Engineer: The target is a bacterial DUF503 domain-containing protein, with this sequence: MFIYCLEIHLALPCFSLKEKRGIVKSITGRARNRFNVSCAEVARQDNPRVAVLGFVTISPDKGLARTALERVEDWIYEEWPDVEITGEDISLV

The starting nanobody, numbered sequentially along its chain, is: QVQLVESGGGLVQAGGSLRLSCAASGSVTGLVDMGWYRQAPGKQRELVAAIQRKGTTSYADSVKGRFTISRDNAKNTVYLQMNSLKPGDTAVYYCNLITFENRQFKDYWGQGTQVTVSS

Co-folded model of the target and the binder:
């Protein structure tokens, strides 16, 4: 079995922590419903202008695990055009 | 390393205007966001205005229509034009720069400039 992690770094169009929490909950909540992932905000919780999100998935196939996380990244890019992906890393856990 | 130098603060009567400047020295790489925060005595620091790398601007509700943030990319300088100033705008104003470097967000802060609005 293989466990892959996506760490994704976002610049947000938010002005308050309340607005940020709304966007982050929308991304993470919808991701859990659409993809086979567990996810959370993992850093910078006290800054409304940026977020660091983590996504993990488990698969018997390395290629499928990695591809699933690439689809999460592409989905964020497509669905939140006002959010900028500043960096990302997909790694085997 | 990046250093931020603020200027343009001072004492002004209510209804007046000030223009704050914040110049970034050194090599700025991975720019994400520049902004202005303020902190009044006994209050928490609050975000006032921000401008993203792409040029998107945002403002606190309390300053919308009165304050304008802008950036001169050639000089790595951000400005805050403050019009129709009120005593409630009295605070130390801090410049902030966010970069993405070495796979991490990094924050830079200025020393602050005092803005005092008398009634």
């Amino acid at each position: 079995m293989f466990i892959y992690c996506l760490e994704i770094h976002l610049a947000l169009p938010c002005f308050s922590l309340k607005e940020k929490r709304g966007i982050v909950k929308s991304i993470t909540g919808r991701a859990r419903n659409r993809f086979n992932v567990s996810c959370a905000e993992v850093a910078r919780q006290d800054n409304p202008r940026v977020a660091v999100l983590g996504f993990v998935t488990i698969s018997p196939d390395k290629g499928l695990a990695r591809t699933a996380l690439e689809r999460v990244e592409d989905w964020i890019y497509e669905e939140w055009p006002d959010v900028e992906i500043t960096g990302e890393d997909i790694s085997l856990v | 390393q990046v250093q931020l130098v603020e200027s343009g603060g001072g004492l002004v009567q209510a209804g007046g205007s000030l223009r704050l400047s914040c110049a970034a020295s050194g090599s700025v790489t991975g720019l994400v966001d520049m902004g202005w925060y303020r902190q009044a005595p006994g209050k928490q620091r609050e975000l006032v205005a921000a401008i993203q790398r792409k040029g998107t601007t945002s403002y606190a509700d309390s300053v919308k229509g009165r304050f304008t943030i802008s950036r001169d990319n050639a000089k790595n300088t951000v400005y805050l034009q403050m019009n129709s100033l009120k005593p409630g705008d009295t605070a130390v104003y801090y410049c902030n720069l966010i970069t993405f470097e070495n796979r991490q967000f990094k924050d830079y802060w200025g020393q602050g400039t005092q803005v005092t609005v008398s009634s």

Analyst: All structures and outcomes here are computed, not measured, with each effect coming from a comparison of predicted interfaces.

Engineer: With the starting nanobody as the reference, what does D107N in CDR3 do?

Analyst: It is predicted to bind much more weakly. Binder D107 only grazes target N47, yet with asparagine there the complex cannot be placed reliably. The replacement keeps the size and removes the negative charge. Target R44 is nearby, so that charge may matter more than the faint contact suggests.

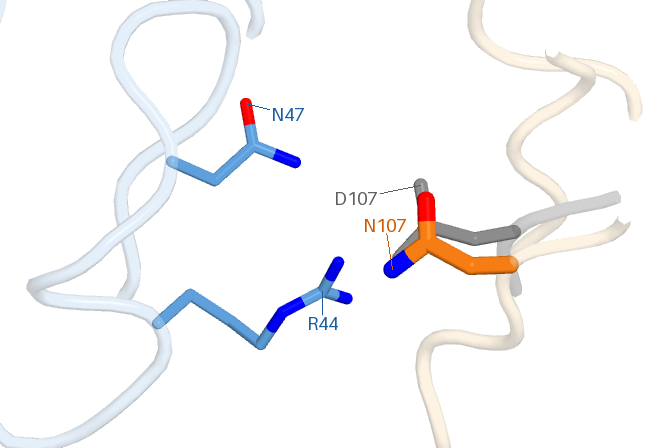
D107N beside target R44 and N47, with the old side chain in gray, the new one in orange and target residues in blue. In every panel, a dashed line is a polar contact in that particular model; some don't hold up in repeat predictions, and the text doesn't count them.

Engineer: What about Y59F in CDR2?

Analyst: Predicted binding is about the same, and the reference stays. Tyrosine and phenylalanine both just brush target F15, so the hydroxyl that is removed seems to contribute little.

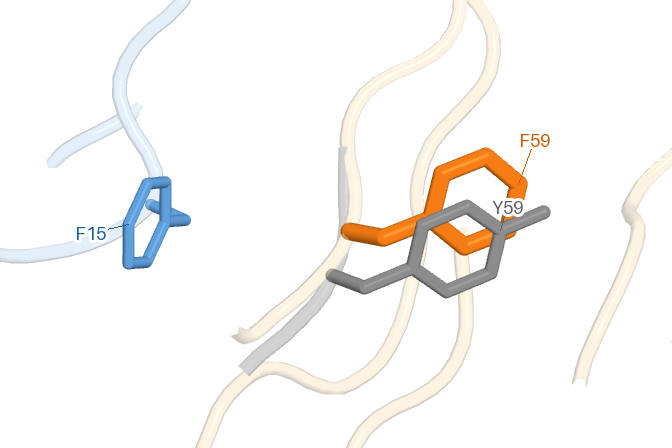
Y59F with target F15.

Engineer: And V32F, in CDR1?

Analyst: That design is predicted to bind far worse. Binder V32 lies lightly against target A11, V50 and T86, and the phenylalanine version has no dependable binding arrangement. Light contact need not mean spare room, and a ring may simply be too large for the space over these strand residues.

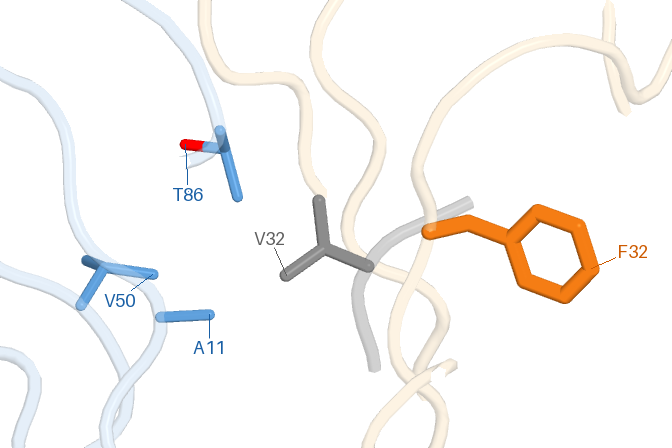
V32F with target A11, V50 and T86.

Engineer: How does D33L/F105L fare, changing CDR1 and CDR3 together?

Analyst: It is predicted to bind much more weakly, and its position on the target becomes uncertain. In the reference, binder D33 forms a salt bridge with target R49, while binder F105 nestles among target H9, L10, R44, V50, V52 and T86. Leucine can supply neither the charge of the first nor the broad ring of the second. Either loss could be responsible, and this pair cannot separate them.

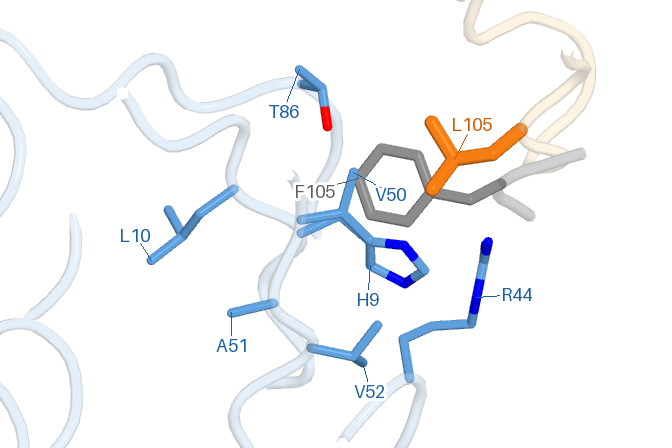
F105L with target H9, L10, R44, V50, A51, V52 and T86.

Engineer: What happens with F105M alone?

Analyst: This too is predicted to bind far worse, with no trustworthy model of the complex. Methionine is hydrophobic, but it is slender and flexible where phenylalanine is flat and rigid. I infer that the patch around target H9, V50 and V52 needs the ring's shape as well as its nonpolar surface.

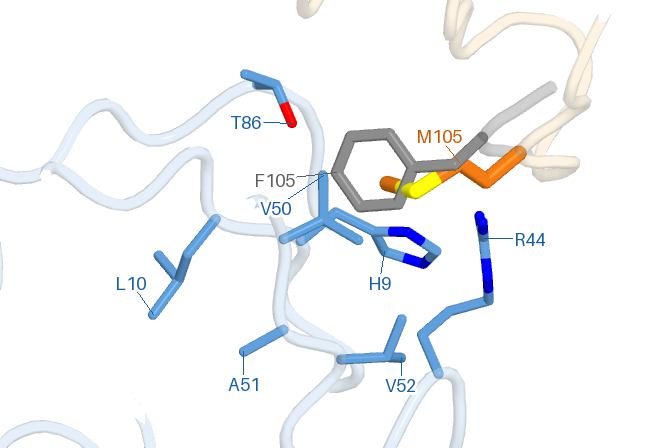
F105M with target H9, L10, R44, V50, A51, V52 and T86.

Engineer: What does S58G do in CDR2?

Analyst: The design is predicted to bind much more tightly and becomes the reference. Binder S58 rests against target F15, whereas glycine hardly reaches it. Meanwhile, F15 gains contact with binder A50 and loses contact with binder A60. Removing the side chain plausibly lets the target's ring settle into a better position against the nanobody.

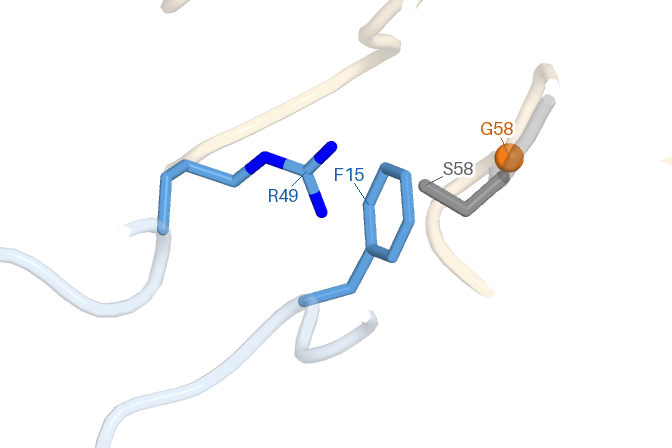
S58G with target F15 and R49.

Engineer: With G58 in place, what about Y59L next door?

Analyst: There is no clear change in predicted binding, so it is not kept. Leucine skims target F15 just as tyrosine does. Binder position 59 apparently has no need for an aromatic ring.

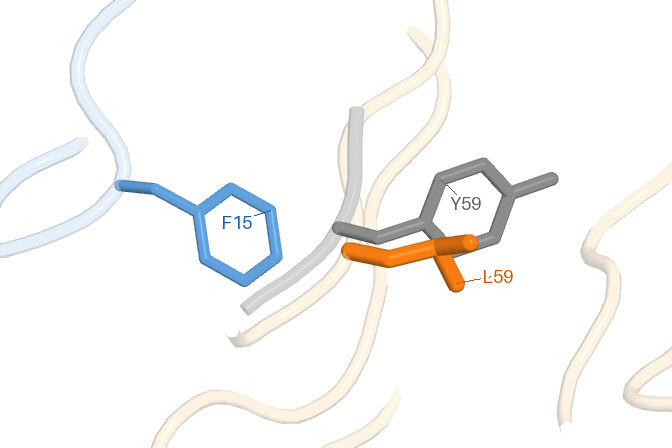
Y59L with target F15.

Engineer: How about I98E/R103L, both in CDR3?

Analyst: The pair is predicted to bind far worse, and the complex no longer takes a reliable form. In the reference, binder I98 leans on target V50, and binder R103 makes a salt bridge with target D89. Glutamate would put a charge against a nonpolar side chain, and leucine cannot pair with an acid. Both are plausible costs, but neither is tested alone.

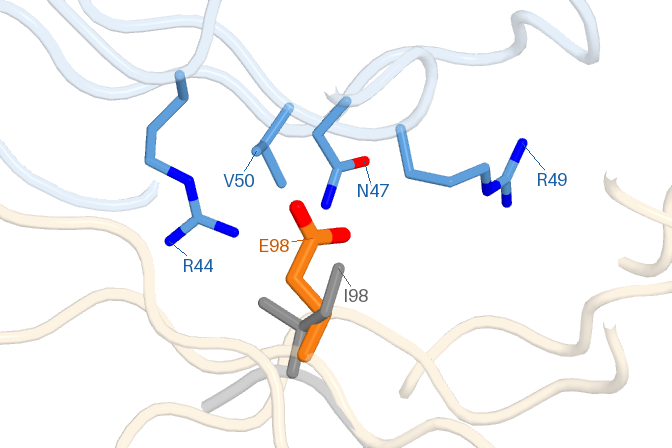
I98E, laid onto the earlier design's pose, with target R44, N47, R49 and V50.

Engineer: Back at position 107, what does D107E do?

Analyst: It is predicted to bind more tightly, and it is carried forward as the new reference. In the S58G design, binder D107 forms a salt bridge with target R44. The longer glutamate makes a hydrogen bond to target N47 instead, and elsewhere binder R103 sits more closely against target D89. The contacts alone do not show why this trade is favorable. Taken with D107N, it suggests that the negative charge is useful here and that extra reach helps.

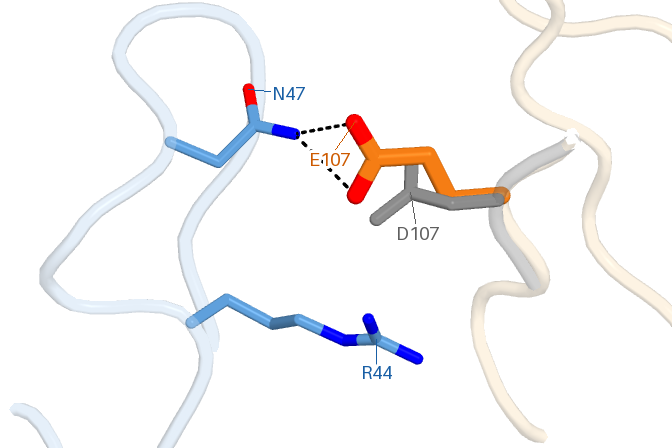
D107E with target R44 and N47.

Engineer: Next is K54R/G58S, both in CDR2. How does it compare?

Analyst: It is predicted to bind much more weakly, so the reference stands. Binder K54 has no lasting contact in the reference, whereas R54 lies along target E84, forms a salt bridge with it and hydrogen-bonds to the backbone of target P81. The restored S58 presses on target F15 and hydrogen-bonds to the backbone of target P13.

Binder I98 also picks up target R49, but binder A50 loses F15 and binder F105 loses target L10. New polar contacts evidently do not guarantee a better fit. Given the earlier result at position 58, I suspect the serine.

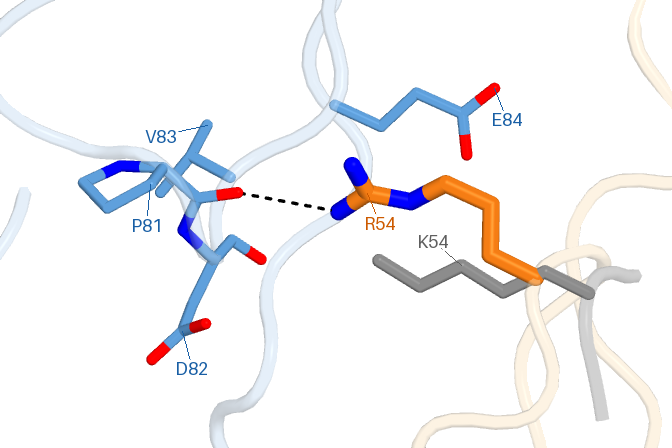
K54R with target P81, D82, V83 and E84.

Engineer: Then what does K54R do by itself?

Analyst: Predicted binding is essentially unchanged, and the replacement is not adopted. Binder R54 again lies against target E84 and forms the salt bridge, which may gain little if it competes with water. Since arginine alone is harmless, the previous loss points to G58S, in keeping with the idea that target F15 needs room.

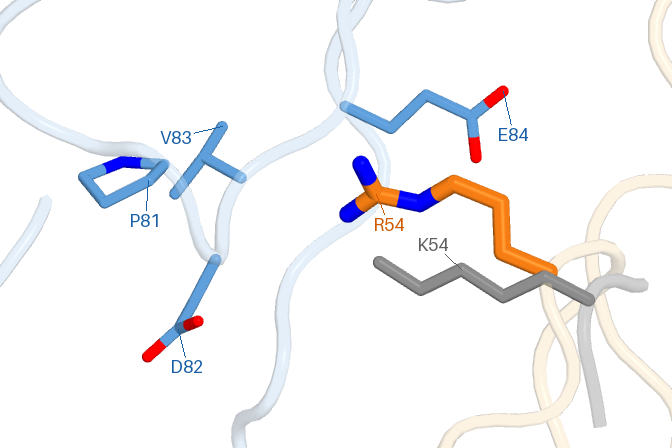
K54R as a single replacement, with target P81, D82, V83 and E84.

Engineer: And K54R/F100L, pairing it with a change in CDR3?

Analyst: This design is predicted to bind better, and both replacements enter the reference. Binder R54 makes the salt bridge with target E84 and now hydrogen-bonds to the backbones of target P81 and D82. Binder F100 covers target H9, T86 and G87, while the smaller leucine keeps H9 and T86. Binder R103 gains a backbone hydrogen bond to H9, although binder F105 gives up target L10 and T86.

A smaller side chain may let CDR3 settle differently on the strands. Because K54R alone changes little, F100L seems necessary for the gain, but whether it suffices without the arginine is untested.

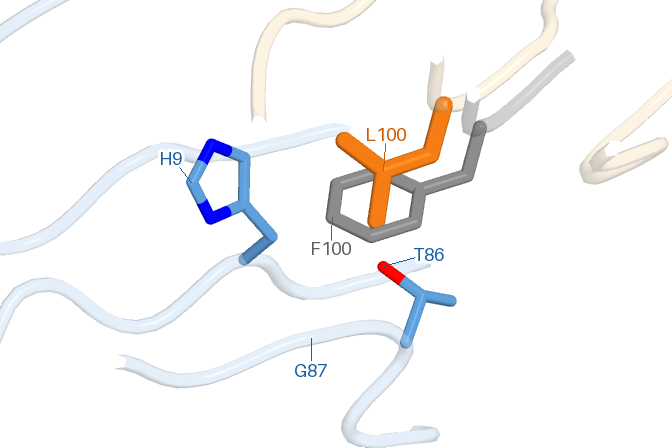
F100L with target H9, T86 and G87.

Engineer: What about L100R/F105V in CDR3?

Analyst: That combination is predicted to bind far worse and yields no credible complex. In the reference, binder L100 contacts target H9 and T86. Binder F105 sits among target H9, R44, V50 and V52, with a backbone hydrogen bond to R44. Arginine would bring a charge to the leucine's site, and valine would leave much of the ring's space empty. The result agrees with F105M, though the blame cannot be divided.

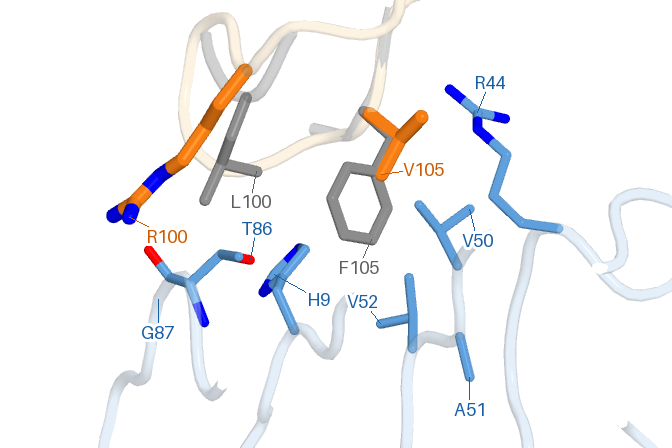
L100R/F105V, laid onto the earlier design's pose, with target H9, R44, V50, A51, V52, T86 and G87.

Engineer: How does Q52M in CDR2 turn out?

Analyst: It is predicted to bind much more weakly. Binder Q52 hydrogen-bonds to the backbone of target L12. Methionine lies against target A11, L12 and P13 but cannot replace that bond. Binder R54 also loses its hydrogen bonds to the backbones of target P81 and D82, while binder N96 and I98 gain contacts with target R49. The glutamine probably satisfies a backbone polar group and helps hold CDR2 in position, a job that added nonpolar contact does not do.

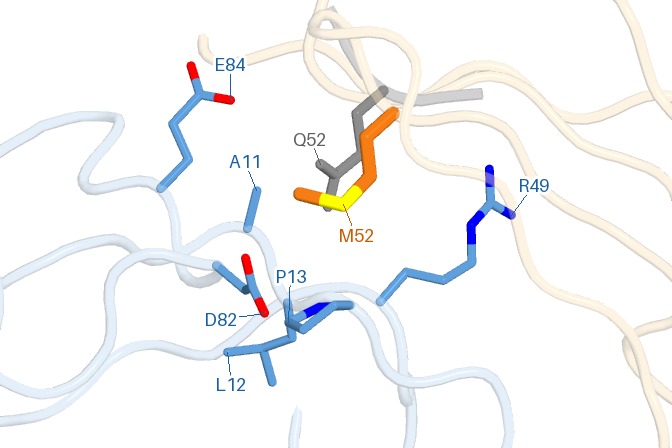
Q52M with target A11, L12, P13, R49, D82 and E84.

Engineer: What is the result for I98F/Q104M in CDR3?

Analyst: The design is predicted to bind far worse, with no well-defined placement on the target. In the reference, binder I98 fits against target V50, and binder Q104 only brushes target H9. A ring at 98 might crowd the interface, but the methionine could also disturb the loop, so the cause remains open.

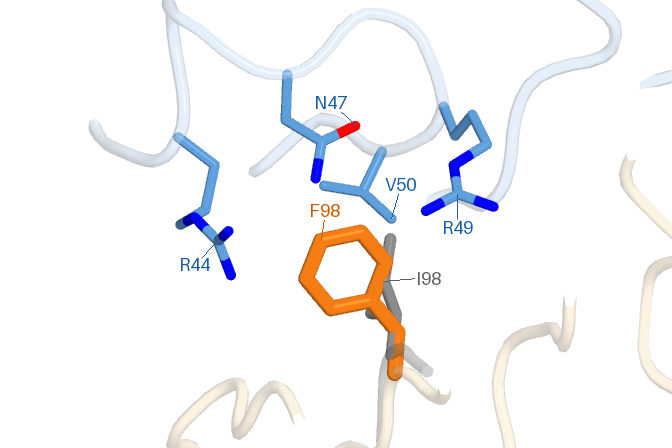
I98F with target R44, N47, R49 and V50.

Engineer: And Y59S in CDR2?

Analyst: It is predicted to bind about as well as the reference and is not kept. Serine, like tyrosine, makes only glancing contact with target F15. Binder R54 loses its salt bridge with target E84 at no evident cost, another sign that this bridge matters little by itself.

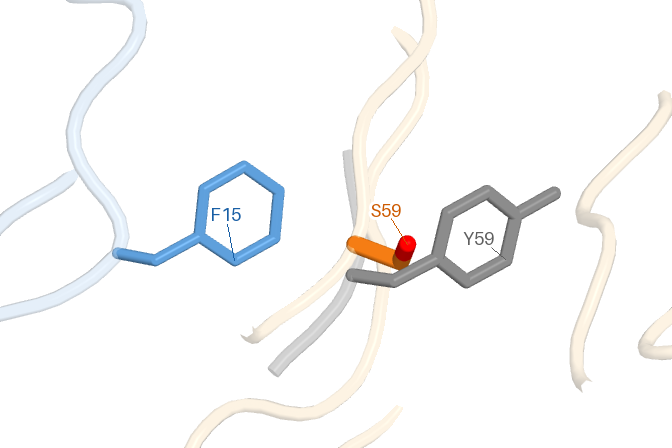
Y59S with target F15.

Engineer: Which design is the best overall?

Analyst: The one carrying K54R/S58G/F100L/D107E. It is predicted to bind much more tightly than the starting nanobody, and its interface is modelled with confidence. Its sequence is: QVQLVESGGGLVQAGGSLRLSCAASGSVTGLVDMGWYRQAPGKQRELVAAIQRRGTTGYADSVKGRFTISRDNAKNTVYLQMNSLKPGDTAVYYCNLITLENRQFKEYWGQGTQVTVSS

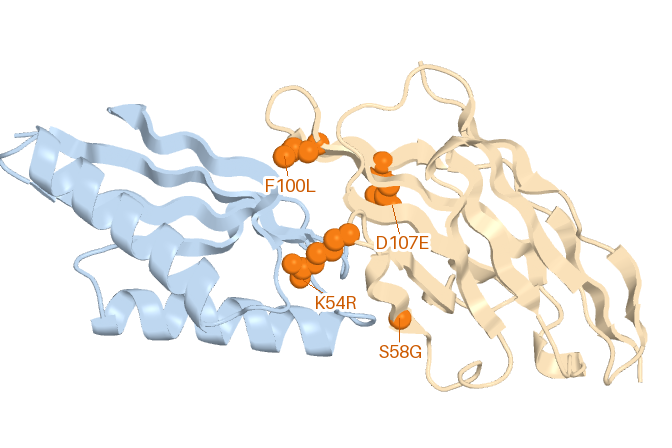
The whole final complex, with the target in pale blue, the binder in pale orange and the side chains that differ from the start as orange spheres.

Engineer: So what does this target want from a binder?

Analyst: On the target's strands, the predictions favor phenylalanine at binder 105, against target H9, V50 and V52. Around it they favor moderately sized nonpolar side chains: V32, I98 and L100, the last tested together with R54. Target F15 appears to need space, which glycine at binder 58 provides, letting it rest on binder L47 and A50.

For polar contacts, the predictions favor glutamine at binder 52 for the target's L12 backbone, and an acid at 107, preferably glutamate reaching target N47. The best design also pairs binder D33 with target R49, binder R103 with target D89, and binder R53 and R54 with target E84, though none of these bridges is shown to be essential alone. Binder position 59 tolerates aromatic, aliphatic and small polar side chains.

The predictions argue against a bulky ring at 32, serine at 58, methionine at 52, neutralizing 107 and giving up the ring at 105. Changes at 33, 98 and 103 deserve caution, although they are only tested in pairs.